# Reading a minibinder interface on UPF0102 protein GYA13_01945

The starting design was a helical minibinder of 68 residues, set against UPF0102 protein GYA13_01945 from Candidatus Kuenenbacteria. All structures here were computed models of the complex, and all binding outcomes were predictions drawn from them, not measurements.

Target sequence: MNTRAKGKIGETIAEKYLKENNYNILAKNYYTRWGEIDIVARDETNEELVFVEVKMRQSKTCGYPEEAVDDYKLERMEEAAGIYLEKFGLEDKYRFDCLAIEREISRGKVEIKHYKNIGLV

Starting binder: QDIEEEIEKILEEAKKIAKELGLEAMVKIAIEQFAKLKENGTEKAFKRLLKRIKRMLKRLKKEREERQ

In silico complex, binder last:
Amino acid sequence: MNTRAKGKIGETIAEKYLKENNYNILAKNYYTRWGEIDIVARDETNEELVFVEVKMRQSKTCGYPEEAVDDYKLERMEEAAGIYLEKFGLEDKYRFDCLAIEREISRGKVEIKHYKNIGLV
Amino acid sequence: QDIEEEIEKILEEAKKIAKELGLEAMVKIAIEQFAKLKENGTEKAFKRLLKRIKRMLKRLKKEREERQ
């Protein structure tokens, strides 16, 4: 399975998870010249705008990510988020989250870890 | 304190260049993050912000150079 196909599978799983957990999906694959955001969602429990990075992992035997998103990726997400907020005239409270998806292909098992508030502040 | 002054200088320069380029949105979240850190940020968070805005400034300068 190539990298693009893995990315789509991860995003499909993430979207389903978010919908099942009271998020409303506003955009997917929001690309800018300065960075990208995999999913933009509204957390309907608190009205926050949530910028989501989706990470696809192999089996747990490969280990956990110790941090949800490295500084470089977070920086790119933040720049794209600023562009998103201005483009749509949004002054909403916002945060950055990571959905780390571990899929054991041989068993068809999926485990999702939702890391909230991974932003600098 | 010294790090806060450095961040202020870099953000002011970044804002100026971003305004010239019509890319003010690119700097928006960094400005908000700095304001939040001034209220209750750790030294580690300030250092992380400084590192990020230095890279942001570099990208803005490169974009300006490319448009000229």

The binder's second and third helices lay against a target helix spanning Asp71 to Glu86. On helix 2, binder Ile29 rested among target Glu78, Ala81, Gly82, Tyr94 and Phe96. Helix 3 presented Arg48, Arg52, Arg55 and Arg59 to an acidic stripe of target Asp71, Glu75, Glu78 and Glu79. The target's Arg33–Trp34 loop bordered one side of the site, and its tail, ending in Leu120 and Val121, bordered another.

Each variant carried one mutation and was compared with its parent, the best design up to that point.

## Helix 2 against the target's helix and strand

A25E increased predicted affinity. Binder Ala25 had touched target Ile83 and Glu86, and the longer glutamate kept these contacts while also reaching Gly82. Glycine leaves an open patch on a helix, which the glutamate's methylene groups may have covered despite the acidic neighbor. Elsewhere, binder Lys36 gained a hydrogen bond to the backbone of target Tyr94, and Lys36 and Leu37 settled against target Leu120. This variant became the parent.

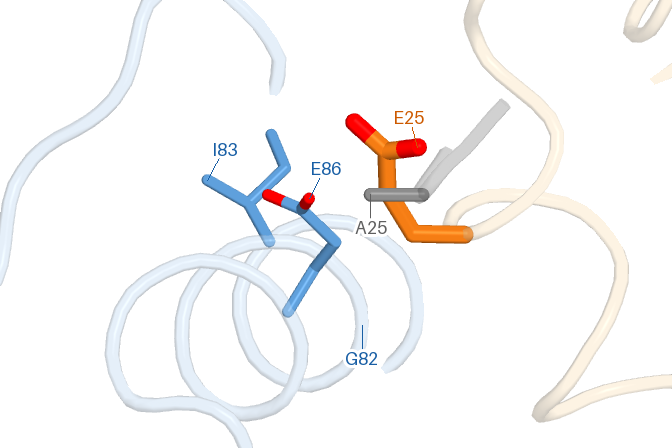
A25E beside target Gly82, Ile83 and Glu86, with the old side chain in gray, the new one in orange and target residues in blue. Here and below, any dashes link polar atoms that lie close in one sampled model; the discussion ignores those that don't recur across predictions.

With E32R, predicted affinity fell sharply. Binder Glu32 had both leaned on target Tyr94 and hydrogen-bonded to it. Arginine still touched the tyrosine, but bonded to the backbone of target Asp92 instead. A carboxylate is a good acceptor for a tyrosine hydroxyl, whereas arginine is a donor, so the new bond was probably a poor substitute.

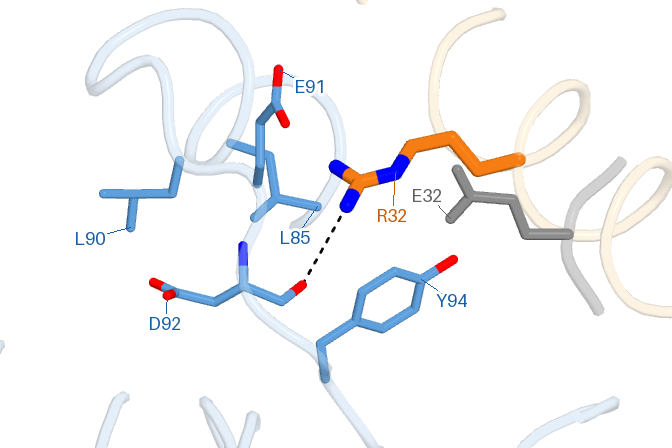
E32R with target Leu85, Leu90, Glu91, Asp92 and Tyr94.

## Around the target's tail

The R48K variant was predicted to bind much more weakly. Binder Arg48 had formed a salt bridge with target Asp71 and hydrogen bonds to the backbone of Val69, Ile118 and Val121. Lysine preserved the salt bridge and touched Leu120, but lost the backbone bonds. Charge alone was evidently insufficient: arginine's broad guanidinium group can donate in several directions, and it seemed to tie the target's tail to the loop before its helix.

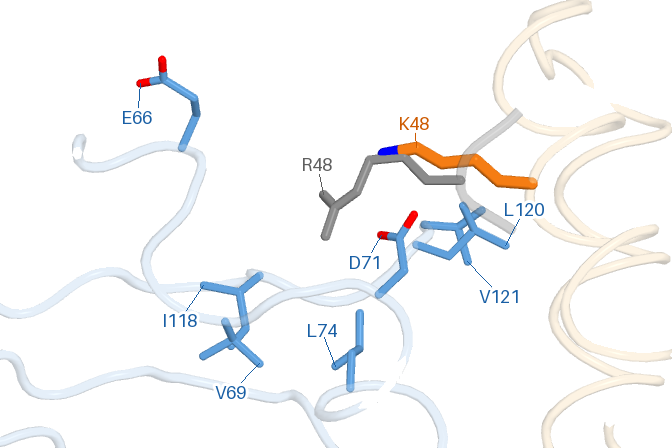
R48K among target Glu66, Val69, Asp71, Leu74, Ile118, Leu120 and Val121.

K36E also brought a large drop in predicted affinity. In the parent, binder Lys36 lay against target Leu120 and bonded to the Tyr94 backbone. The variant could not be placed reliably on the target, so its contacts were unknown. Glutamate cannot donate to a backbone carbonyl, and its negative charge may have been unwelcome on this acidic surface.

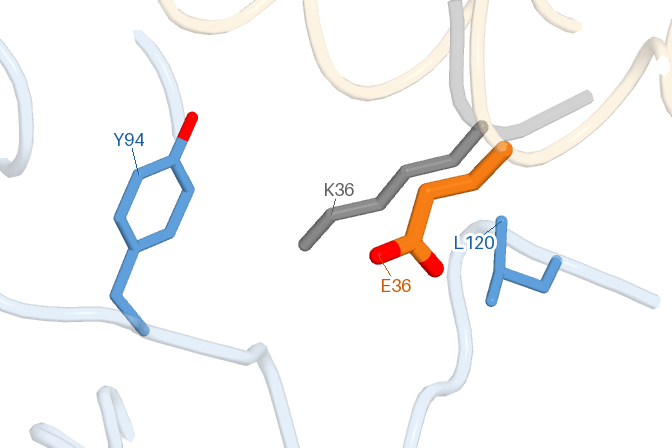
K36E with target Tyr94 and Leu120.

## The Trp34 loop and the flanks of the site

For L23V, the prediction was much weaker binding. Both leucine and valine at binder position 23 touched target Trp34, but valine is shorter and branches next to the backbone, which may have spoiled the fit against the ring. Distant contacts also slipped, including the bond from binder Arg48 to the backbone of target Ile118.

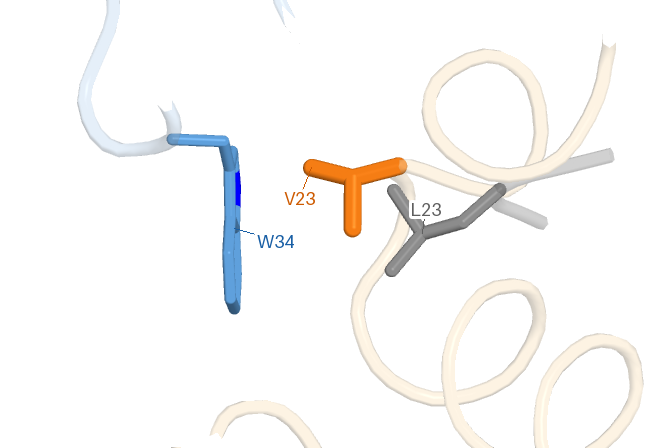
L23V next to target Trp34.

A45Q lowered predicted affinity greatly. The small binder Ala45 had touched target Val121, while glutamine made a hydrogen bond to the Leu120 backbone instead. Binder Met26 lost its contact with target Glu79, and binder Lys36 lost its bond to Tyr94. The extra bulk beside the tail may have disturbed how the binder was seated.

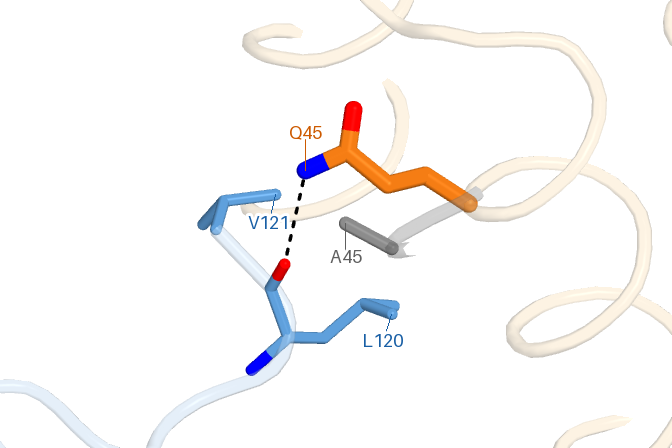
A45Q near target Leu120 and Val121.

Shortening an acidic side chain with E66D caused a steep decrease in predicted affinity. Binder Glu66 had formed a salt bridge with target Arg33, whereas aspartate made no lasting contact with the target. It probably lacked the reach, and it is also less favorable in a helix.

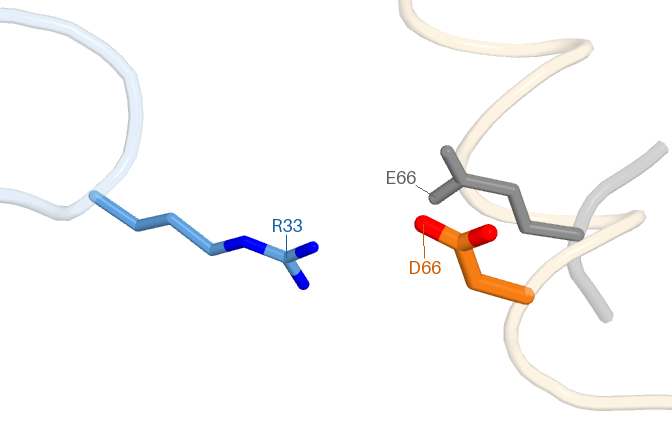
E66D with target Arg33.

M56R was predicted to bind far more weakly, and modeling gave it no dependable position on the target. Binder Met56 had only grazed target Glu75 and Glu79, so lost contacts did little to explain the result. Although arginine might seem suited to those acids, it may have crowded a space already flanked by binder Arg52, Arg55 and Arg59.

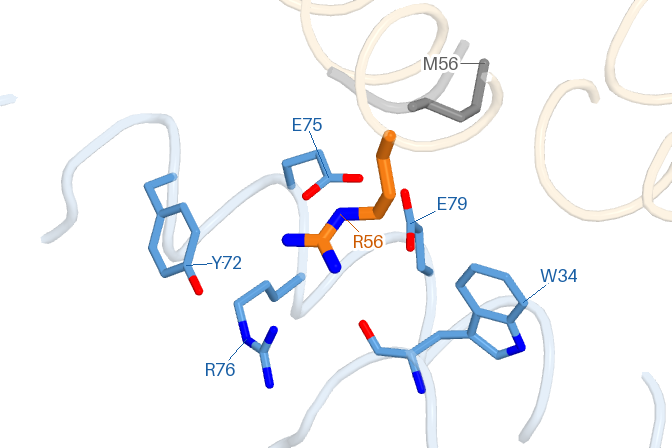
M56R, laid onto the parent's pose, with target Trp34, Tyr72, Glu75, Arg76 and Glu79.

L23I decreased predicted affinity, though less severely than valine had. Isoleucine still touched target Trp34, and the same distant contacts were lost as with valine. Since isoleucine matches leucine in size but shares valine's branching, the two variants together suggested that shape mattered here as well as volume.

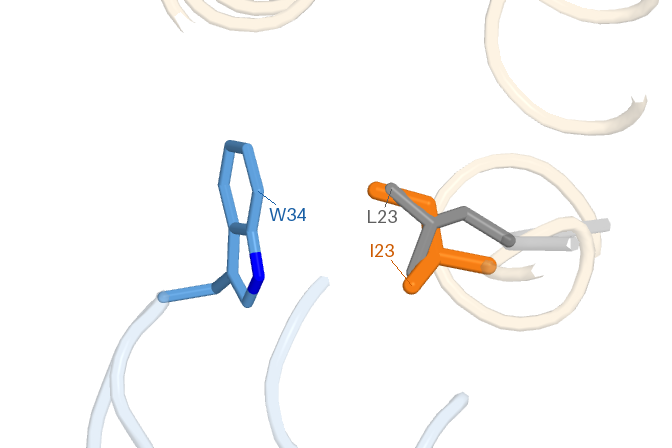
L23I next to target Trp34.

## The middle of helix 2

Predicted affinity dropped a long way with Q33M. Binder Gln33 had made only faint contact with target Glu78, Phe96, Gly119 and Leu120, and the methionine variant yielded no trustworthy arrangement of the complex. A neutral, polar side chain may have suited this mix of acid, backbone and hydrophobic groups, but the contacts did not settle the cause.

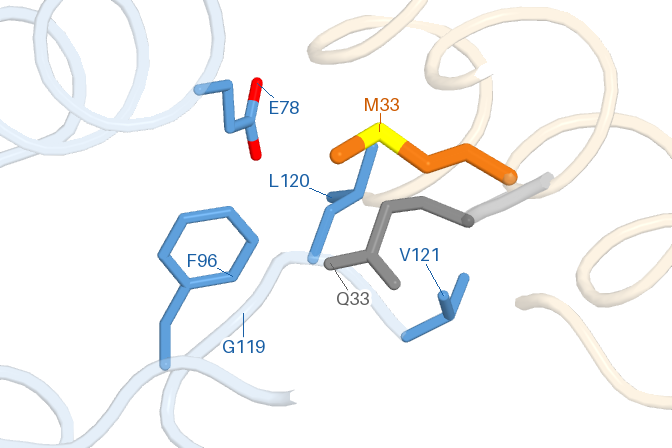
Q33M among target Glu78, Phe96, Gly119, Leu120 and Val121.

The E32L variant was likewise predicted to bind much more weakly. Leucine lay against target Tyr94 but could not hydrogen-bond to it, and binder Ile29 lost contact with target Phe96. A new salt bridge from binder Lys28 to target Glu86 did not compensate. As with arginine, merely touching the tyrosine appeared insufficient.

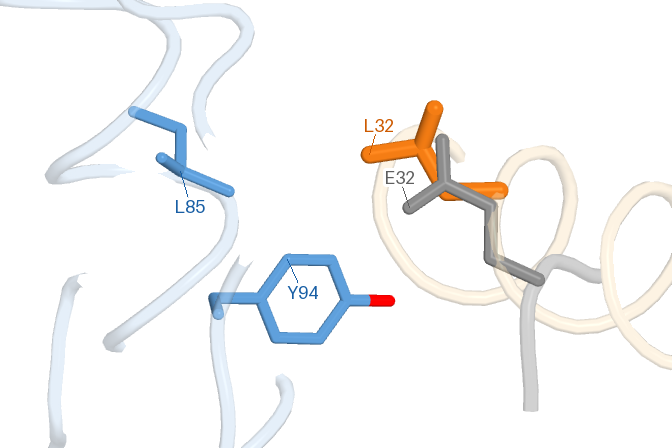
E32L with target Leu85 and Tyr94.

## The acidic stripe

R59K was predicted to bind more tightly. Binder Arg59 had formed salt bridges with target Glu75 and Glu79, touched Trp34 and bonded to its backbone, while sitting near the like-charged target Arg76. Lysine retained all of this and added close contact with Glu75, although binder Arg52 lost a bond to the target Gly119 backbone. The slimmer side chain may have fitted this crowded spot better, in contrast to the same exchange at position 48. The A25E/R59K design became the parent.

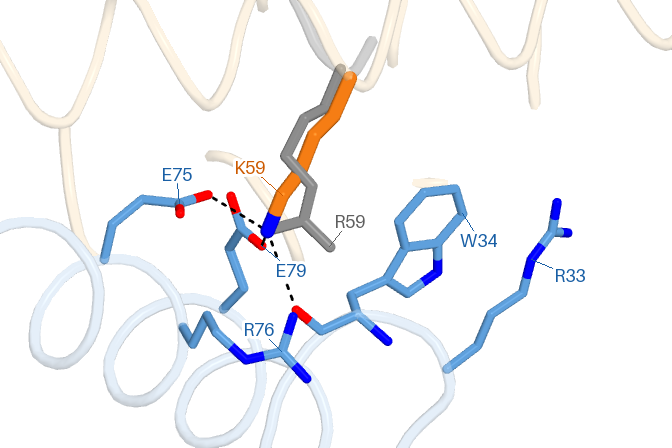
R59K with target Arg33, Trp34, Glu75, Arg76 and Glu79.

Q33R led to a decrease in predicted affinity. The new binder arginine replaced glutamine's light contacts with a salt bridge to target Glu78. However, binder Glu25 lost target Ile83, Ile29 lost Gly82, and Lys36 lost Leu120. The salt bridge seemed to come at the price of shifting helix 2, and neither replacement at position 33 had matched glutamine.

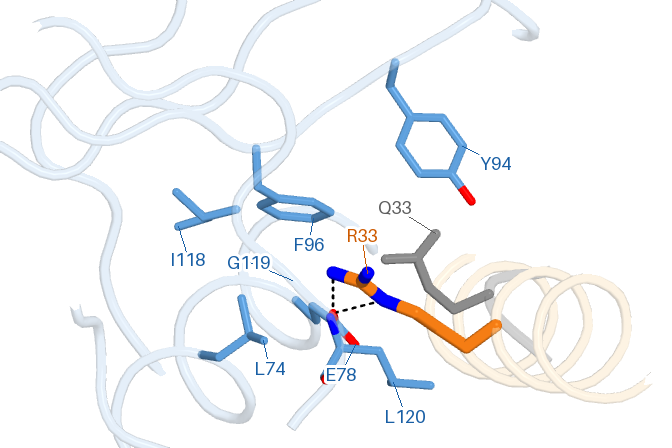
Q33R among target Leu74, Glu78, Tyr94, Phe96, Ile118, Gly119 and Leu120.

A large loss of predicted affinity followed R52Y, and the variant's placement on the target was too uncertain to interpret. Binder Arg52 had stretched across target Leu74 and Glu75 and formed salt bridges with Asp71 and Glu78. A rigid, neutral tyrosine could supply no such charge pairing, which likely removed a central anchor.

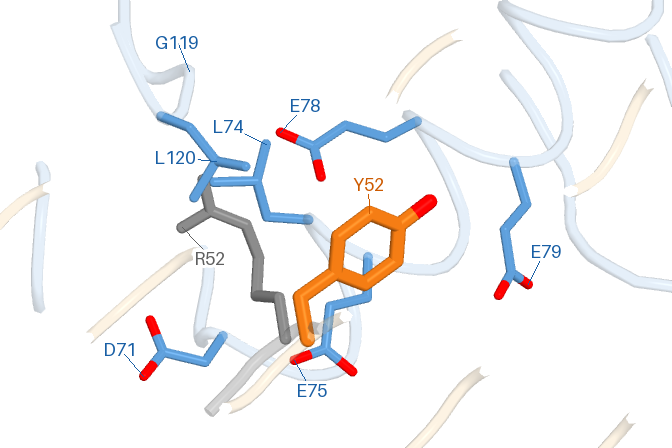
R52Y with target Asp71, Leu74, Glu75, Glu78, Glu79, Gly119 and Leu120.

## Packing along the target's helix and at Trp34

Restoring alanine with E25A weakened predicted binding. Binder position 25 kept target Ile83 and Glu86 but no longer reached Gly82, and binder Lys36 and Leu37 came away from target Leu120. This mirrored A25E and supported the inference that the longer side chain helped seat helix 2, with either residue at position 59.

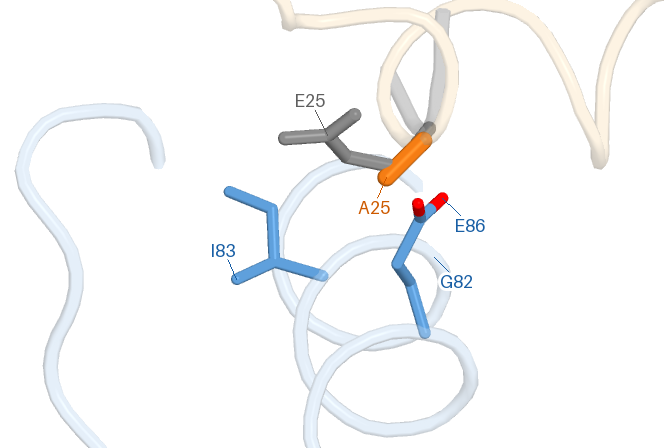
E25A beside target Gly82, Ile83 and Glu86.

I29V left predicted affinity essentially unchanged. Binder Val29 lost isoleucine's contact with target Gly82 but still met Glu78, Ala81, Tyr94 and Phe96. The pocket apparently tolerated a slightly smaller hydrophobic residue, and the parent kept Ile29.

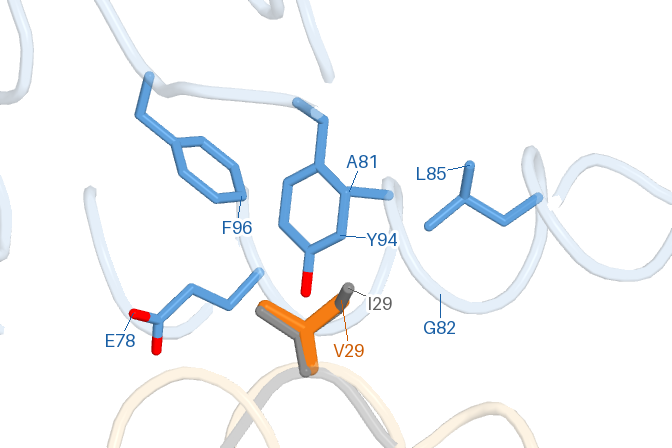
I29V among target Glu78, Ala81, Gly82, Leu85, Tyr94 and Phe96.

E32R, now made in the A25E/R59K parent, again reduced predicted affinity sharply. Arginine touched target Tyr94 without hydrogen-bonding to it, and this time made no bond to Asp92. Binder Gln33 gained a hydrogen bond to target Glu78, as it had in several other variants with weaker predicted binding. Every replacement of Glu32 had given up the bond to Tyr94, making that loss the likeliest common cause.

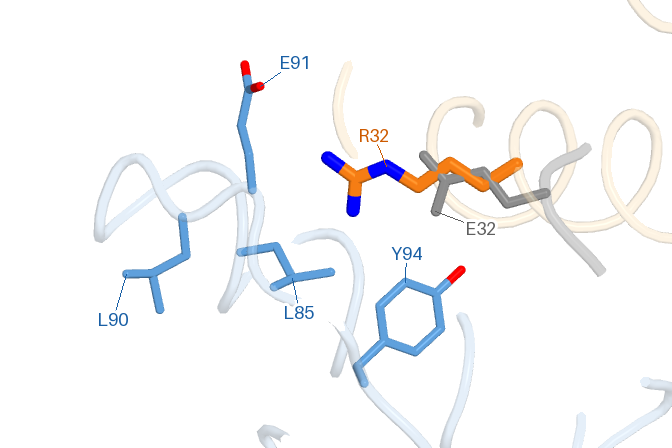
E32R with target Leu85, Leu90, Glu91 and Tyr94.

With L60F, the binder was predicted to bind far more weakly. Binder Leu60 had no persistent contact with the target, while phenylalanine reached target Trp34. At the same time, binder Ile29 lost target Gly82 and Phe96, and Glu25 lost Ile83 and came near the like charge of Glu86. The bulky ring may have gained its contact by pushing helix 2 out of place.

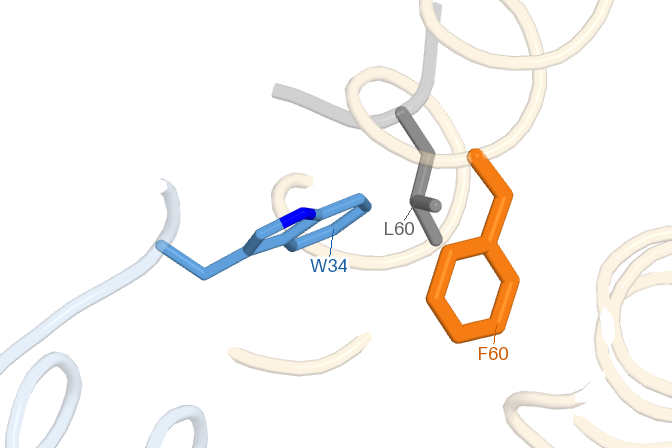
L60F next to target Trp34.

## What this target wants from a binder

The best design overall was A25E/R59K. It was predicted to bind much more tightly than the starting design, and its interface was modeled with confidence.

Final binder: QDIEEEIEKILEEAKKIAKELGLEEMVKIAIEQFAKLKENGTEKAFKRLLKRIKRMLKKLKKEREERQ

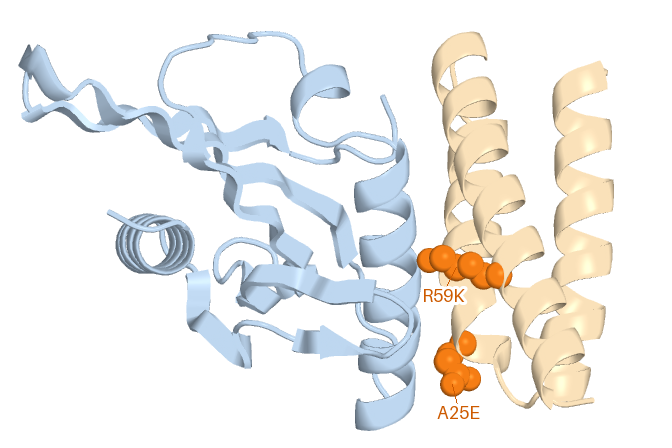
The whole final complex, with the target in pale blue, the binder in pale orange and the side chains changed by A25E/R59K as orange spheres.

On helix 3, the predictions favored positive side chains along the target's acidic stripe, each suited to its setting. Binder position 48 called for arginine to engage target Asp71 and the nearby backbone, position 52 for arginine between Asp71 and Glu78, and position 59 for lysine between Glu75 and Glu79. Binder Arg55 and Glu63 paired with target Glu75 and Arg33, respectively, but were not varied. Glutamate was preferred to aspartate at 66, although its salt bridge was not a steady feature of the final model.

On helix 2, the predictions favored leucine at 23 against target Trp34, glutamate at 25 over Gly82, and isoleucine or valine at 29 against Tyr94 and Phe96. They also favored glutamate at 32 as a hydrogen-bond partner for Tyr94, glutamine at 33, and lysine at 36 beside Leu120.

They argued against reversing the charge at binder positions 32 or 36, putting valine or isoleucine at 23, and adding bulk at 33, 45, 56 or 60. A new contact was generally not worth having, in these models, when it unsettled the existing fit of the two helices.